# An antibody Fv against Vibrio TusB

The target is the protein TusB from Vibrio.

Target sequence: MLHIIQSQQAIKKALFYIVSSDTILLIEDGVYCASQNHEFYQMVSGKNVFALAEDIDARGLRPYTGNDICCIDYSGFVDLTAKNIASMTWV

Starting Fv, with each chain numbered sequentially: VH: EVQLVESGGGLVQPGGSLRLSCAASGFTFSSDNMNWVRQAPGKGLEWVANINTDGDTTYYVDSVRGRFTISRDNAKNSLYLQMNSLRAEDTAVYYCAREGWYSGVYPPRTFTYWGQGTLVTVSS VL: DIQMTQSPSTLSASVGDRVTITCRASQSIGKLLAWYQQKPRKAPKLLIYKASFLLSGVPSRFSGSGSGTEFTLTISSLQPDDFATYYCQQSYNNLLTFGGGTKVEIK

Predicted structure:
Amino acid sequence: MLHIIQSQQAIKKALFYIVSSDTILLIEDGVYCASQNHEFYQMVSGKNVFALAEDIDARGLRPYTGNDICCIDYSGFVDLTAKNIASMTWV
Amino acid sequence: EVQLVESGGGLVQPGGSLRLSCAASGFTFSSDNMNWVRQAPGKGLEWVANINTDGDTTYYVDSVRGRFTISRDNAKNSLYLQMNSLRAEDTAVYYCAREGWYSGVYPPRTFTYWGQGTLVTVSS
Amino acid sequence: DIQMTQSPSTLSASVGDRVTITCRASQSIGKLLAWYQQKPRKAPKLLIYKASFLLSGVPSRFSGSGSGTEFTLTISSLQPDDFATYYCQQSYNNLLTFGGGTKVEIK
């Protein structure tokens, strides 16, 4: 299952429902969780986690993004959603 | 479309120097970290060196630190490896490896594209 | 440094066989592991990143799994094009390391 995280606080709610085989996509303000300096980074670190590069760049987060976070562009986002029949968005 | 073409390999005596080049095309070279990876004849892969997008951060495997220098010229879409004080154990095929975007994904610290390699032989 | 140990070093198999290759890290690396395929006299080719994600264009018979210190690459039904040497590579820290390789040969 694909979990789309739209805000920093949404990851806390989503974690109760994320299993080890699930994929996490960070978008909008959710991309702050990709920063090594963010308090919620450890909640996503080590998981199947992606971040939308456009949202990372818009917030100047590229230098702080963890090495375990795969950035994707919009074409990668489309492919990721196509590979996952089920998705859930957390606001 | 993405192409990485290594050159500058050859036969060199121990203690000698050699400069490898990698010409890049088909992508925005300045946006990607670049690496050198080598493979001794009949042996496995060994990562050698890494350089970030701006060229201001570099890492080396211990066996080459102080002898090899990785550099890049983003205006010329070129990656370099200056190899000094060469030893027999440096004999290998040297690959230019791109750490970058592939079909909408950026897998960090992995080599999404490779050149064909250039052979360096260090022998008397 | 993080040492990567592959097993077996050589594997003999027939077309249609299920093949499993193991990679072990000397410390936990999370899911930060890549798999490469290399054919003789050719450059390596990235197959899998983050332990289990297939790069675009890689056949679906390839799969990866694992986390922490133990990882596997599986080929569900070996094809003639799959006879090659396979390498794991940790992407956890700045001093990247490869496993020693697994050569998959025709039985």

All structures here are computer models of target and binder together, and every outcome is a prediction from those models, not a measurement.

## The light-chain framework and CDR-H3

True or false: light-chain Y49R strengthens predicted binding to the target.

Result: False; predicted binding is far weaker, and the starting design stays. Light-chain Tyr49, a framework residue, rests against the target's Phe50 and Cys70. With arginine there, the model finds no reliable placement for the antibody. A flat aromatic ring probably suits this nonpolar patch much better than a flexible, charged chain.

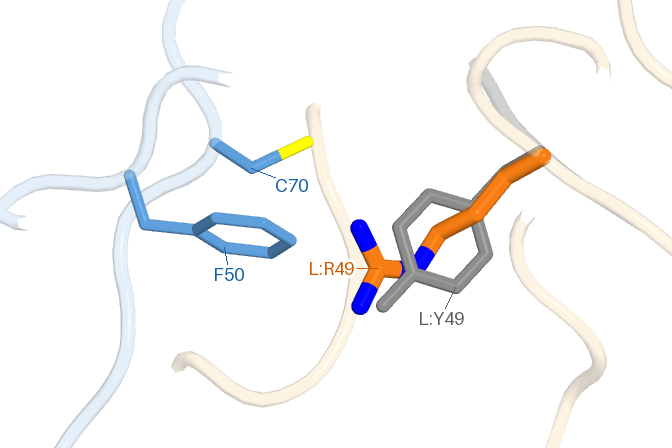
Light-chain Y49R is laid onto the earlier design's pose near target Phe50 and Cys70, with the old side chain gray, the new one orange and the target's residues blue. In every panel, a dashed line is a polar contact in that particular model; the text follows the consensus of the predictions, so the two can differ.

Does heavy-chain P108Q gain or lose predicted affinity compared with the starting design?

Result: It gains predicted affinity, and the mutation is carried forward. In CDR-H3, Pro108 lies against target Asn67, Ile69 and Cys70, whereas Gln108 hydrogen-bonds to the backbone of target Gly66 and Ile69. An amide can pair with exposed loop backbone as a proline ring cannot, which may help here. The gain comes even though heavy-chain Tyr106 and Arg109 lose some packing and light-chain Lys50 loses its bond to the backbone of target Lys47.

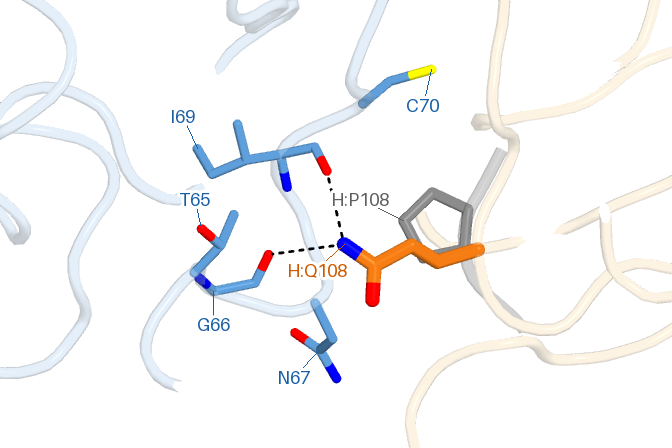
Heavy-chain P108Q is shown beside target Gly66, Asn67, Ile69 and Cys70.

Claim: heavy-chain G104R is predicted to bind better than the best design so far. Agree or disagree?

Result: Disagree; it is predicted to bind far worse and is set aside. Gly104 in CDR-H3 makes a backbone-to-backbone hydrogen bond with target Asp73. Arginine might seem a natural partner for an aspartate, but this design has no convincing pose. Such a close approach of the backbones may leave no room for a side chain.

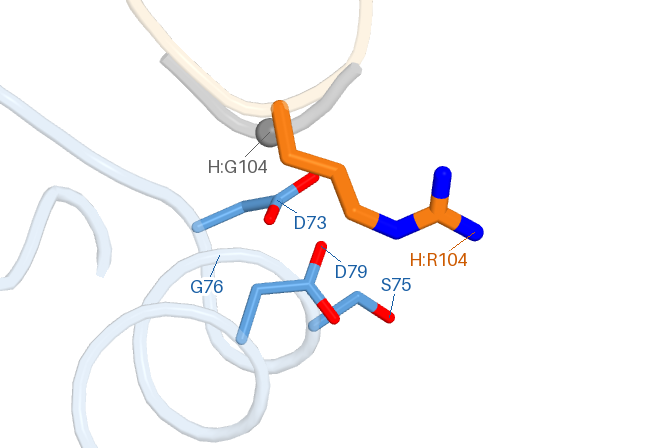
Heavy-chain G104R is shown with target Asp73, Ser75, Gly76 and Asp79.

Is heavy-chain G104I a gain, a loss or neutral for predicted binding?

Result: A large predicted loss, so glycine stays. Here too, a dependable pose with a backbone bond to target Asp73 gives way to an uncertain one. Isoleucine is uncharged, which suggests that the difficulty is bulk or backbone shape more than charge.

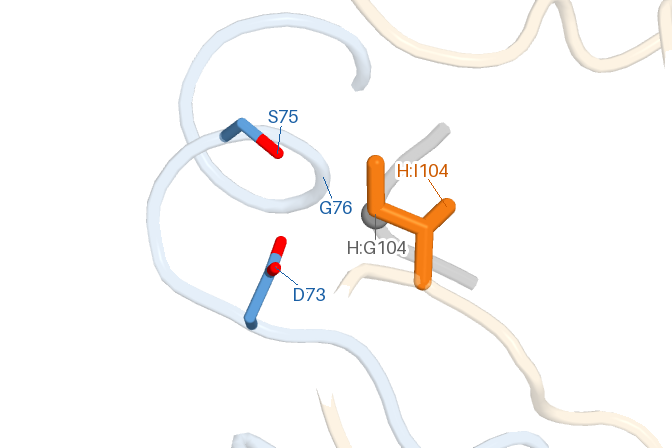
Heavy-chain G104I is shown with target Asp73, Ser75 and Gly76.

True or false: heavy-chain W101F improves predicted binding.

Result: False; predicted binding gets weaker, and tryptophan is retained. Trp101 in CDR-H3 spans target Ala53, Cys71, Ile72 and Asp73, and phenylalanine keeps these contacts except for Cys71. Heavy-chain Tyr106 regains its packing against that cysteine, but light-chain Tyr49 loses target Phe50 and light-chain Lys31 loses a hydrogen bond to target Asn48. The larger ring system seems to fill this surface better.

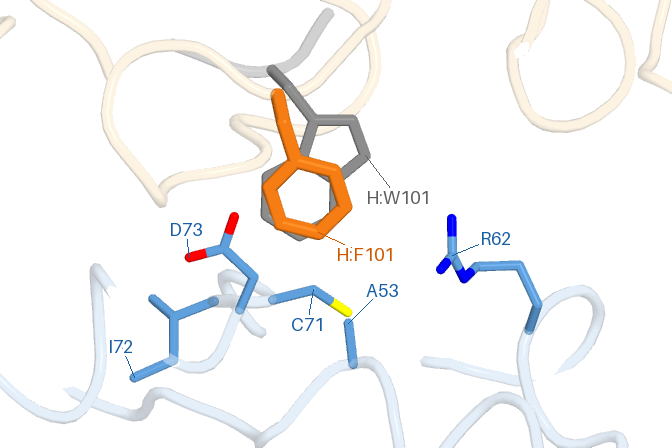
Heavy-chain W101F is shown among target Ala53, Arg62, Cys71, Ile72 and Asp73.

## CDR-L1 and the heavy-chain loops

Does light-chain K31I gain or lose affinity in the model, compared with the best design so far?

Result: It loses a great deal of predicted affinity and is dropped. Lys31 in CDR-L1 hydrogen-bonds to target Asn48, while the isoleucine design cannot be docked with confidence. A short, branched hydrocarbon is probably a poor substitute for a long, charged side chain on this polar edge.

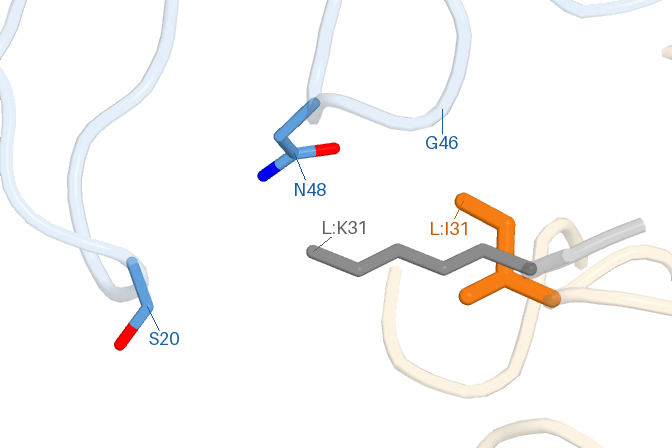
Light-chain K31I is shown near target Ser20, Gly46 and Asn48.

Claim: heavy-chain T28D + heavy-chain S103K + light-chain G30H gives a better predicted binder. Agree or disagree?

Result: Agree; it is predicted to bind better, and all three mutations are carried forward. Heavy-chain position 28 in CDR-H1 makes no lasting contact before or after, and position 103 in CDR-H3 only grazes target Ser75 either way. In CDR-L1, Gly30 has no steady partner, but His30 reaches target Gly46 and Asp68 and hydrogen-bonds to the aspartate. Light-chain Lys31 trades its bond to target Asn48 for packing, and heavy-chain Tyr106 again leans on target Cys71. The histidine is a plausible contributor, but the credit belongs to the set.

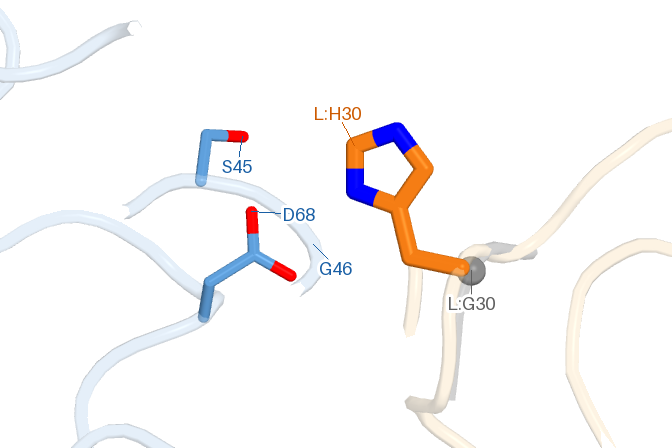
Light-chain G30H is shown with target Ser45, Gly46 and Asp68.

Is heavy-chain Q108P, which restores the original proline, a predicted gain, a loss or neutral?

Result: Neutral in the prediction, so Gln108 stays. The hydrogen bonds to the backbone of target Gly66 and Ile69 give way to proline packing against Cys70. Heavy-chain Val105 also loses contact with target Ile72, and light-chain His30 loses its bond to target Asp68. Glutamine's earlier advantage appears to depend on the surrounding design, and the contacts do not explain why these losses cost so little.

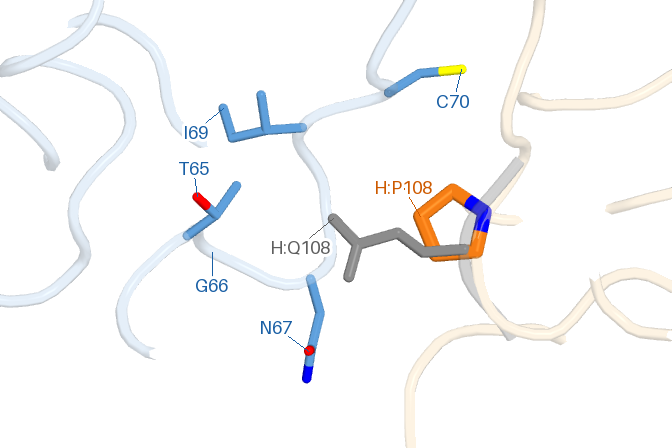
Heavy-chain Q108P is shown beside target Gly66, Asn67, Ile69 and Cys70.

True or false: heavy-chain G104M strengthens modelled binding.

Result: False; modelled binding is far weaker, and the mutation is not kept. Glycine's backbone bond to target Asp73 is replaced by no trustworthy arrangement at all. Even a flexible, unbranched side chain is not accommodated, which supports the idea that this position needs glycine's small size or backbone freedom.

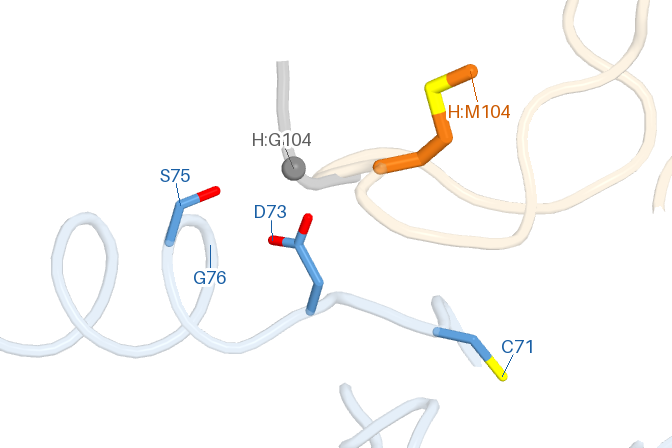
Heavy-chain G104M is shown with target Cys71, Asp73, Ser75 and Gly76.

Does heavy-chain G104E + Y106L + Q108L gain or lose predicted affinity?

Result: It loses predicted affinity by a wide margin, and none of the mutations is kept. In the best design so far, these CDR-H3 residues hydrogen-bond to the target backbone: Gly104 at Asp73, Tyr106 at Cys71, and Gln108 at Gly66 and Ile69. The mutated loop yields no credible complex. Replacing Gly104 could be enough, given the single mutations there, so we learn little about either leucine.

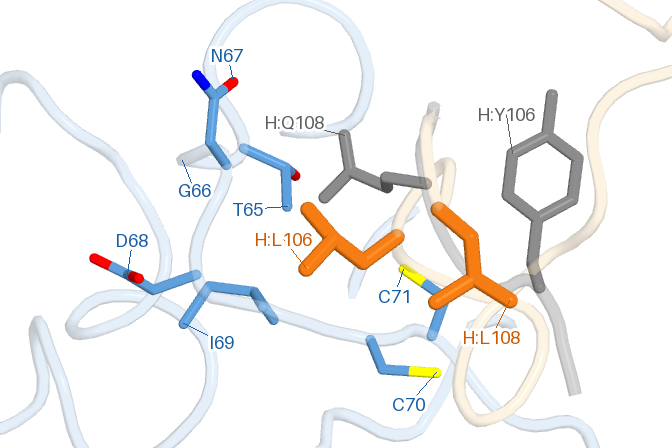
Heavy-chain Q108L and Y106L are laid onto the earlier design's pose along target Thr65 through Cys71.

Claim: heavy-chain R109N is expected to bind better than the best design so far. Agree or disagree?

Result: Agree; it binds better in the model and becomes the best design so far. Arg109 in CDR-H3 touches and hydrogen-bonds to target Asn67, whereas Asn109 has no steady contact. Heavy-chain Gln108 also loses its bonds to the target backbone, while light-chain Lys31 gains packing against target Lys47. These contacts do not readily explain the gain. Perhaps a smaller, neutral residue lets the loops settle more comfortably.

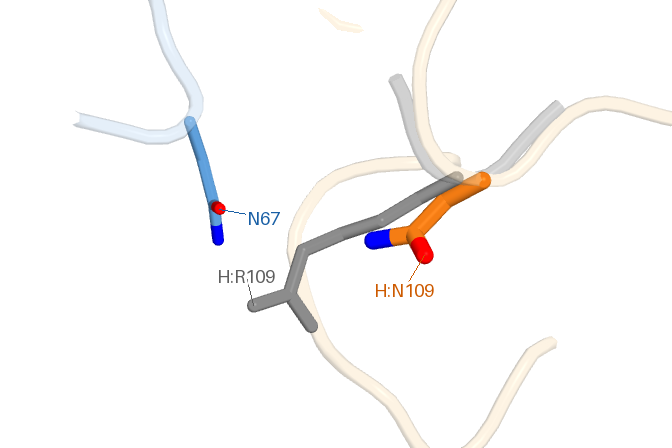
Heavy-chain R109N is shown near target Asn67.

Would you label heavy-chain Y106W a predicted gain, a loss or neutral?

Result: Neutral; predicted binding is about the same, and tyrosine stays. Tryptophan preserves the backbone-to-backbone bond with target Cys71 but not tyrosine's packing against it. This suggests that the backbone pairing matters more here than which of these rings is present.

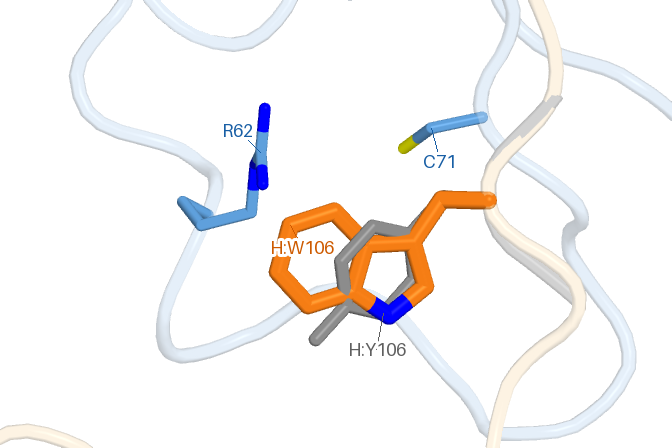
Heavy-chain Y106W is shown with target Arg62 and Cys71.

## The light chain around target Asp68

True or false: light-chain K50R strengthens predicted binding.

Result: False; predicted binding is far weaker, so lysine remains. Lys50 in CDR-L2 bonds to the backbone of target Asp68 and rests against Cys70. Arginine does both and adds packing against Asp68, but light-chain His30 loses its hold on that aspartate and light-chain Lys31 loses target Lys47. The broader guanidinium group may crowd its neighbors, so conserving charge is not enough.

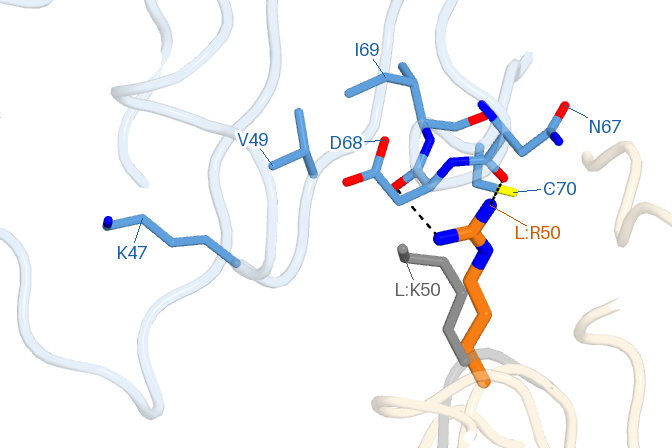
Light-chain K50R is shown with target Lys47, Asn67, Asp68 and Cys70.

Does light-chain L32N gain or lose computed affinity compared with the best design so far?

Result: It gains computed affinity and is carried forward. Leu32 in CDR-L1 presses a nonpolar side chain against target Asn67 and Asp68, while Asn32 hydrogen-bonds to Asp68. Light-chain Lys50 shifts its bond from the backbone of target Asp68 to that of Asn67. An amide donor is likely a better neighbor for the aspartate than a hydrocarbon is.

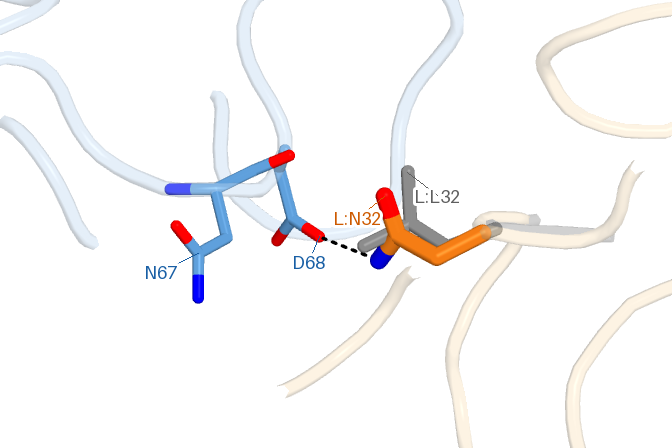
Light-chain L32N is shown beside target Asn67 and Asp68.

## The center and rim of the binding site

Claim: heavy-chain G104P + heavy-chain Y106S + light-chain K31R gives a better predicted binder. Agree or disagree?

Result: Disagree; it is predicted to bind far worse and is set aside. Heavy-chain Pro104 and Ser106 keep the backbone bonds to target Asp73 and Cys71, but the tyrosine's packing is gone. Light-chain Arg31 only brushes target Gly46, Lys47 and Asn48, where lysine sits firmly against the latter two. Heavy-chain Trp101 leaves target Ala53, Ile72 and Asp73 for Asp57 and Arg62, and heavy-chain Ser31 also bonds to that arginine. No single mutation can be blamed, but the backbone bonds alone seem insufficient when the packing around them shifts.

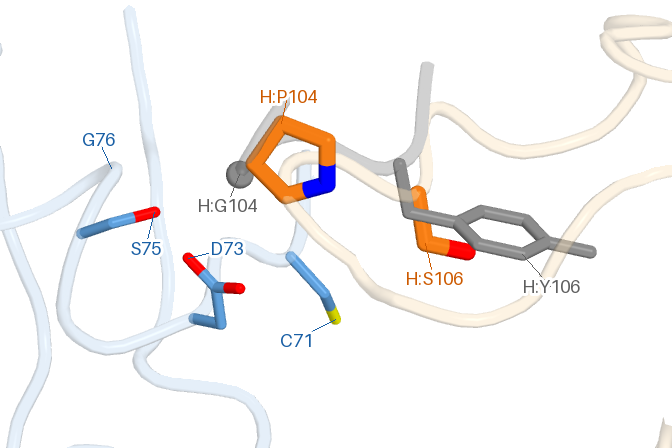
Heavy-chain G104P and Y106S are shown with target Cys71, Asp73, Ser75 and Gly76.

Is heavy-chain T57Q a gain, a loss or neutral in the model?

Result: Neutral for predicted binding, and threonine stays. Neither residue at this CDR-H2 position makes steady contact with the target, which probably explains the lack of effect.

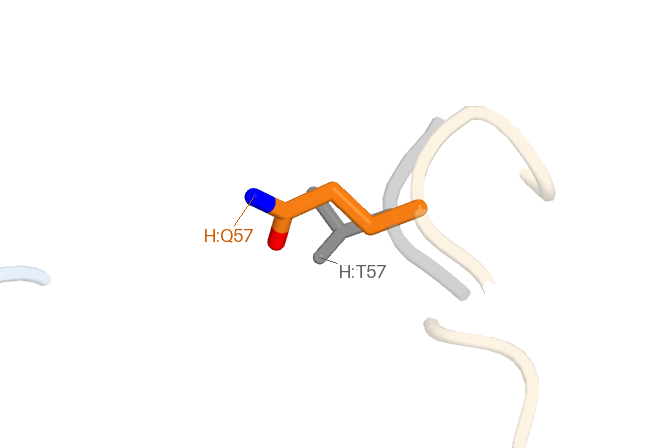
Heavy-chain T57Q is shown with no target residue close enough to be drawn.

True or false: heavy-chain N109Q improves predicted binding.

Result: False; predicted binding is essentially unchanged, and Asn109 is kept. The longer glutamine just skims target Asn67, with which asparagine has no lasting contact. Either neutral amide seems acceptable here.

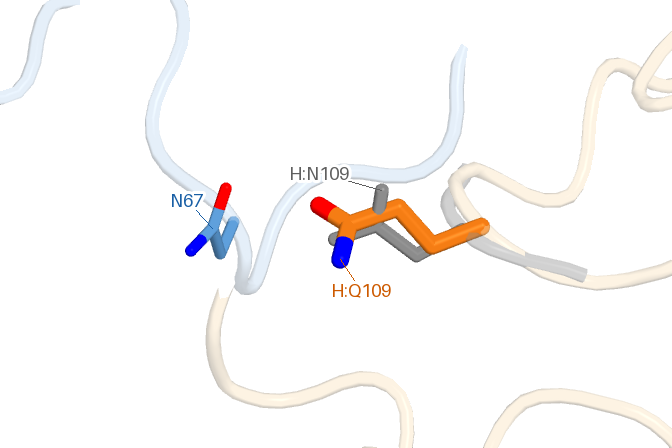
Heavy-chain N109Q is shown near target Asn67.

Does light-chain K31A + S52R + Y92N gain or lose predicted affinity?

Result: It loses predicted affinity heavily, and the mutations are dropped. In CDR-L2, Arg52 hydrogen-bonds to target Thr23 and the backbone of Ser21, where serine only grazes Asn48. However, Ala31 gives up lysine's packing against target Lys47 and Asn48, and Asn92 in CDR-L3 lacks the bond that Tyr92 makes through its backbone to target Asn67. Light-chain Lys50 returns to the backbone of target Asp68, but light-chain His30 and Asn32 both lose their bonds to that residue. The new contacts at the rim apparently cannot offset these losses, though the mutations' separate effects are unknown.

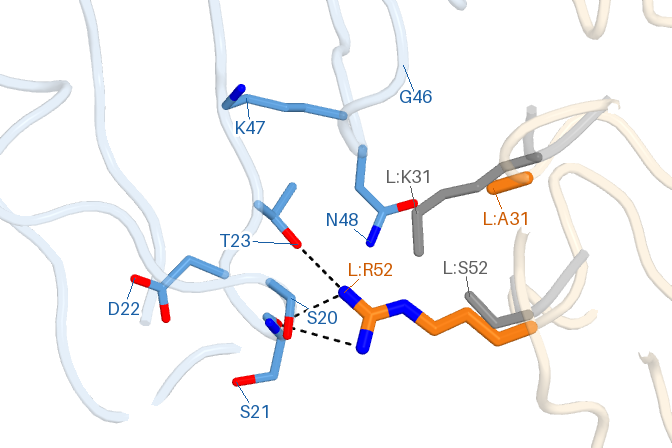
Light-chain K31A and S52R are shown with target Ser20 through Thr23, Gly46, Lys47 and Asn48.

## The whole interface

The best design overall carries heavy-chain T28D + S103K + P108Q + R109N and light-chain G30H + L32N. It is predicted to bind far better than the starting Fv, and its interface is modelled with confidence.

Final sequence: VH: EVQLVESGGGLVQPGGSLRLSCAASGFDFSSDNMNWVRQAPGKGLEWVANINTDGDTTYYVDSVRGRFTISRDNAKNSLYLQMNSLRAEDTAVYYCAREGWYKGVYPQNTFTYWGQGTLVTVSS VL: DIQMTQSPSTLSASVGDRVTITCRASQSIHKNLAWYQQKPRKAPKLLIYKASFLLSGVPSRFSGSGSGTEFTLTISSLQPDDFATYYCQQSYNNLLTFGGGTKVEIK

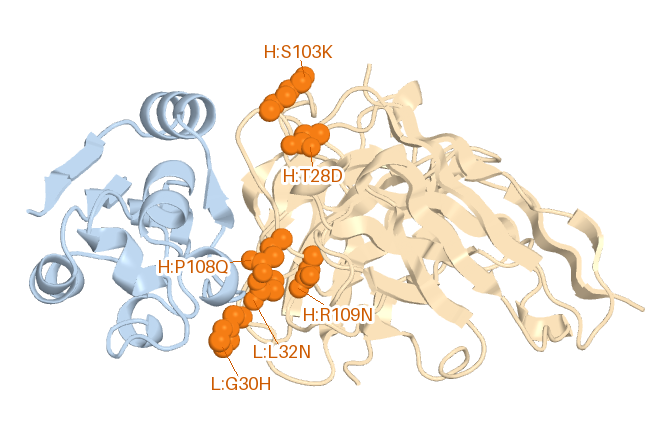
The whole final complex is shown with the target pale blue, the binder pale orange and the side chains that differ from the start as orange spheres.

Along the target's strand from Cys70 to Ile72 and at the adjoining Asp73, the predictions favor backbone pairing supported by nonpolar packing. Heavy-chain Gly104 and Tyr106 supply the backbone bonds, Val105 rests on target Ile72, and Trp101 covers the surface from Ala53 to Asp73. Position 104 calls for glycine, position 101 prefers tryptophan to phenylalanine, and position 106 accepts tyrosine or tryptophan. Target Phe50 is met by aromatic rings, light-chain Tyr49 and Phe53.

At the target's polar loops, the predictions favor hydrogen-bonding partners that fit without crowding. Light-chain His30 and Asn32 engage target Asp68, light-chain Lys50 and the backbone of Tyr92 engage target Asn67, and light-chain Lys31 lies along target Lys47 and Asn48. Heavy-chain position 109 does well with a neutral amide, even without a steady contact.

The predictions argue against a bulky side chain at heavy-chain 104, arginine at light-chain 49 or 50, and isoleucine at light-chain 31. They also caution against adding contacts at the cost of the tryptophan's packing or the bonds around target Asp68.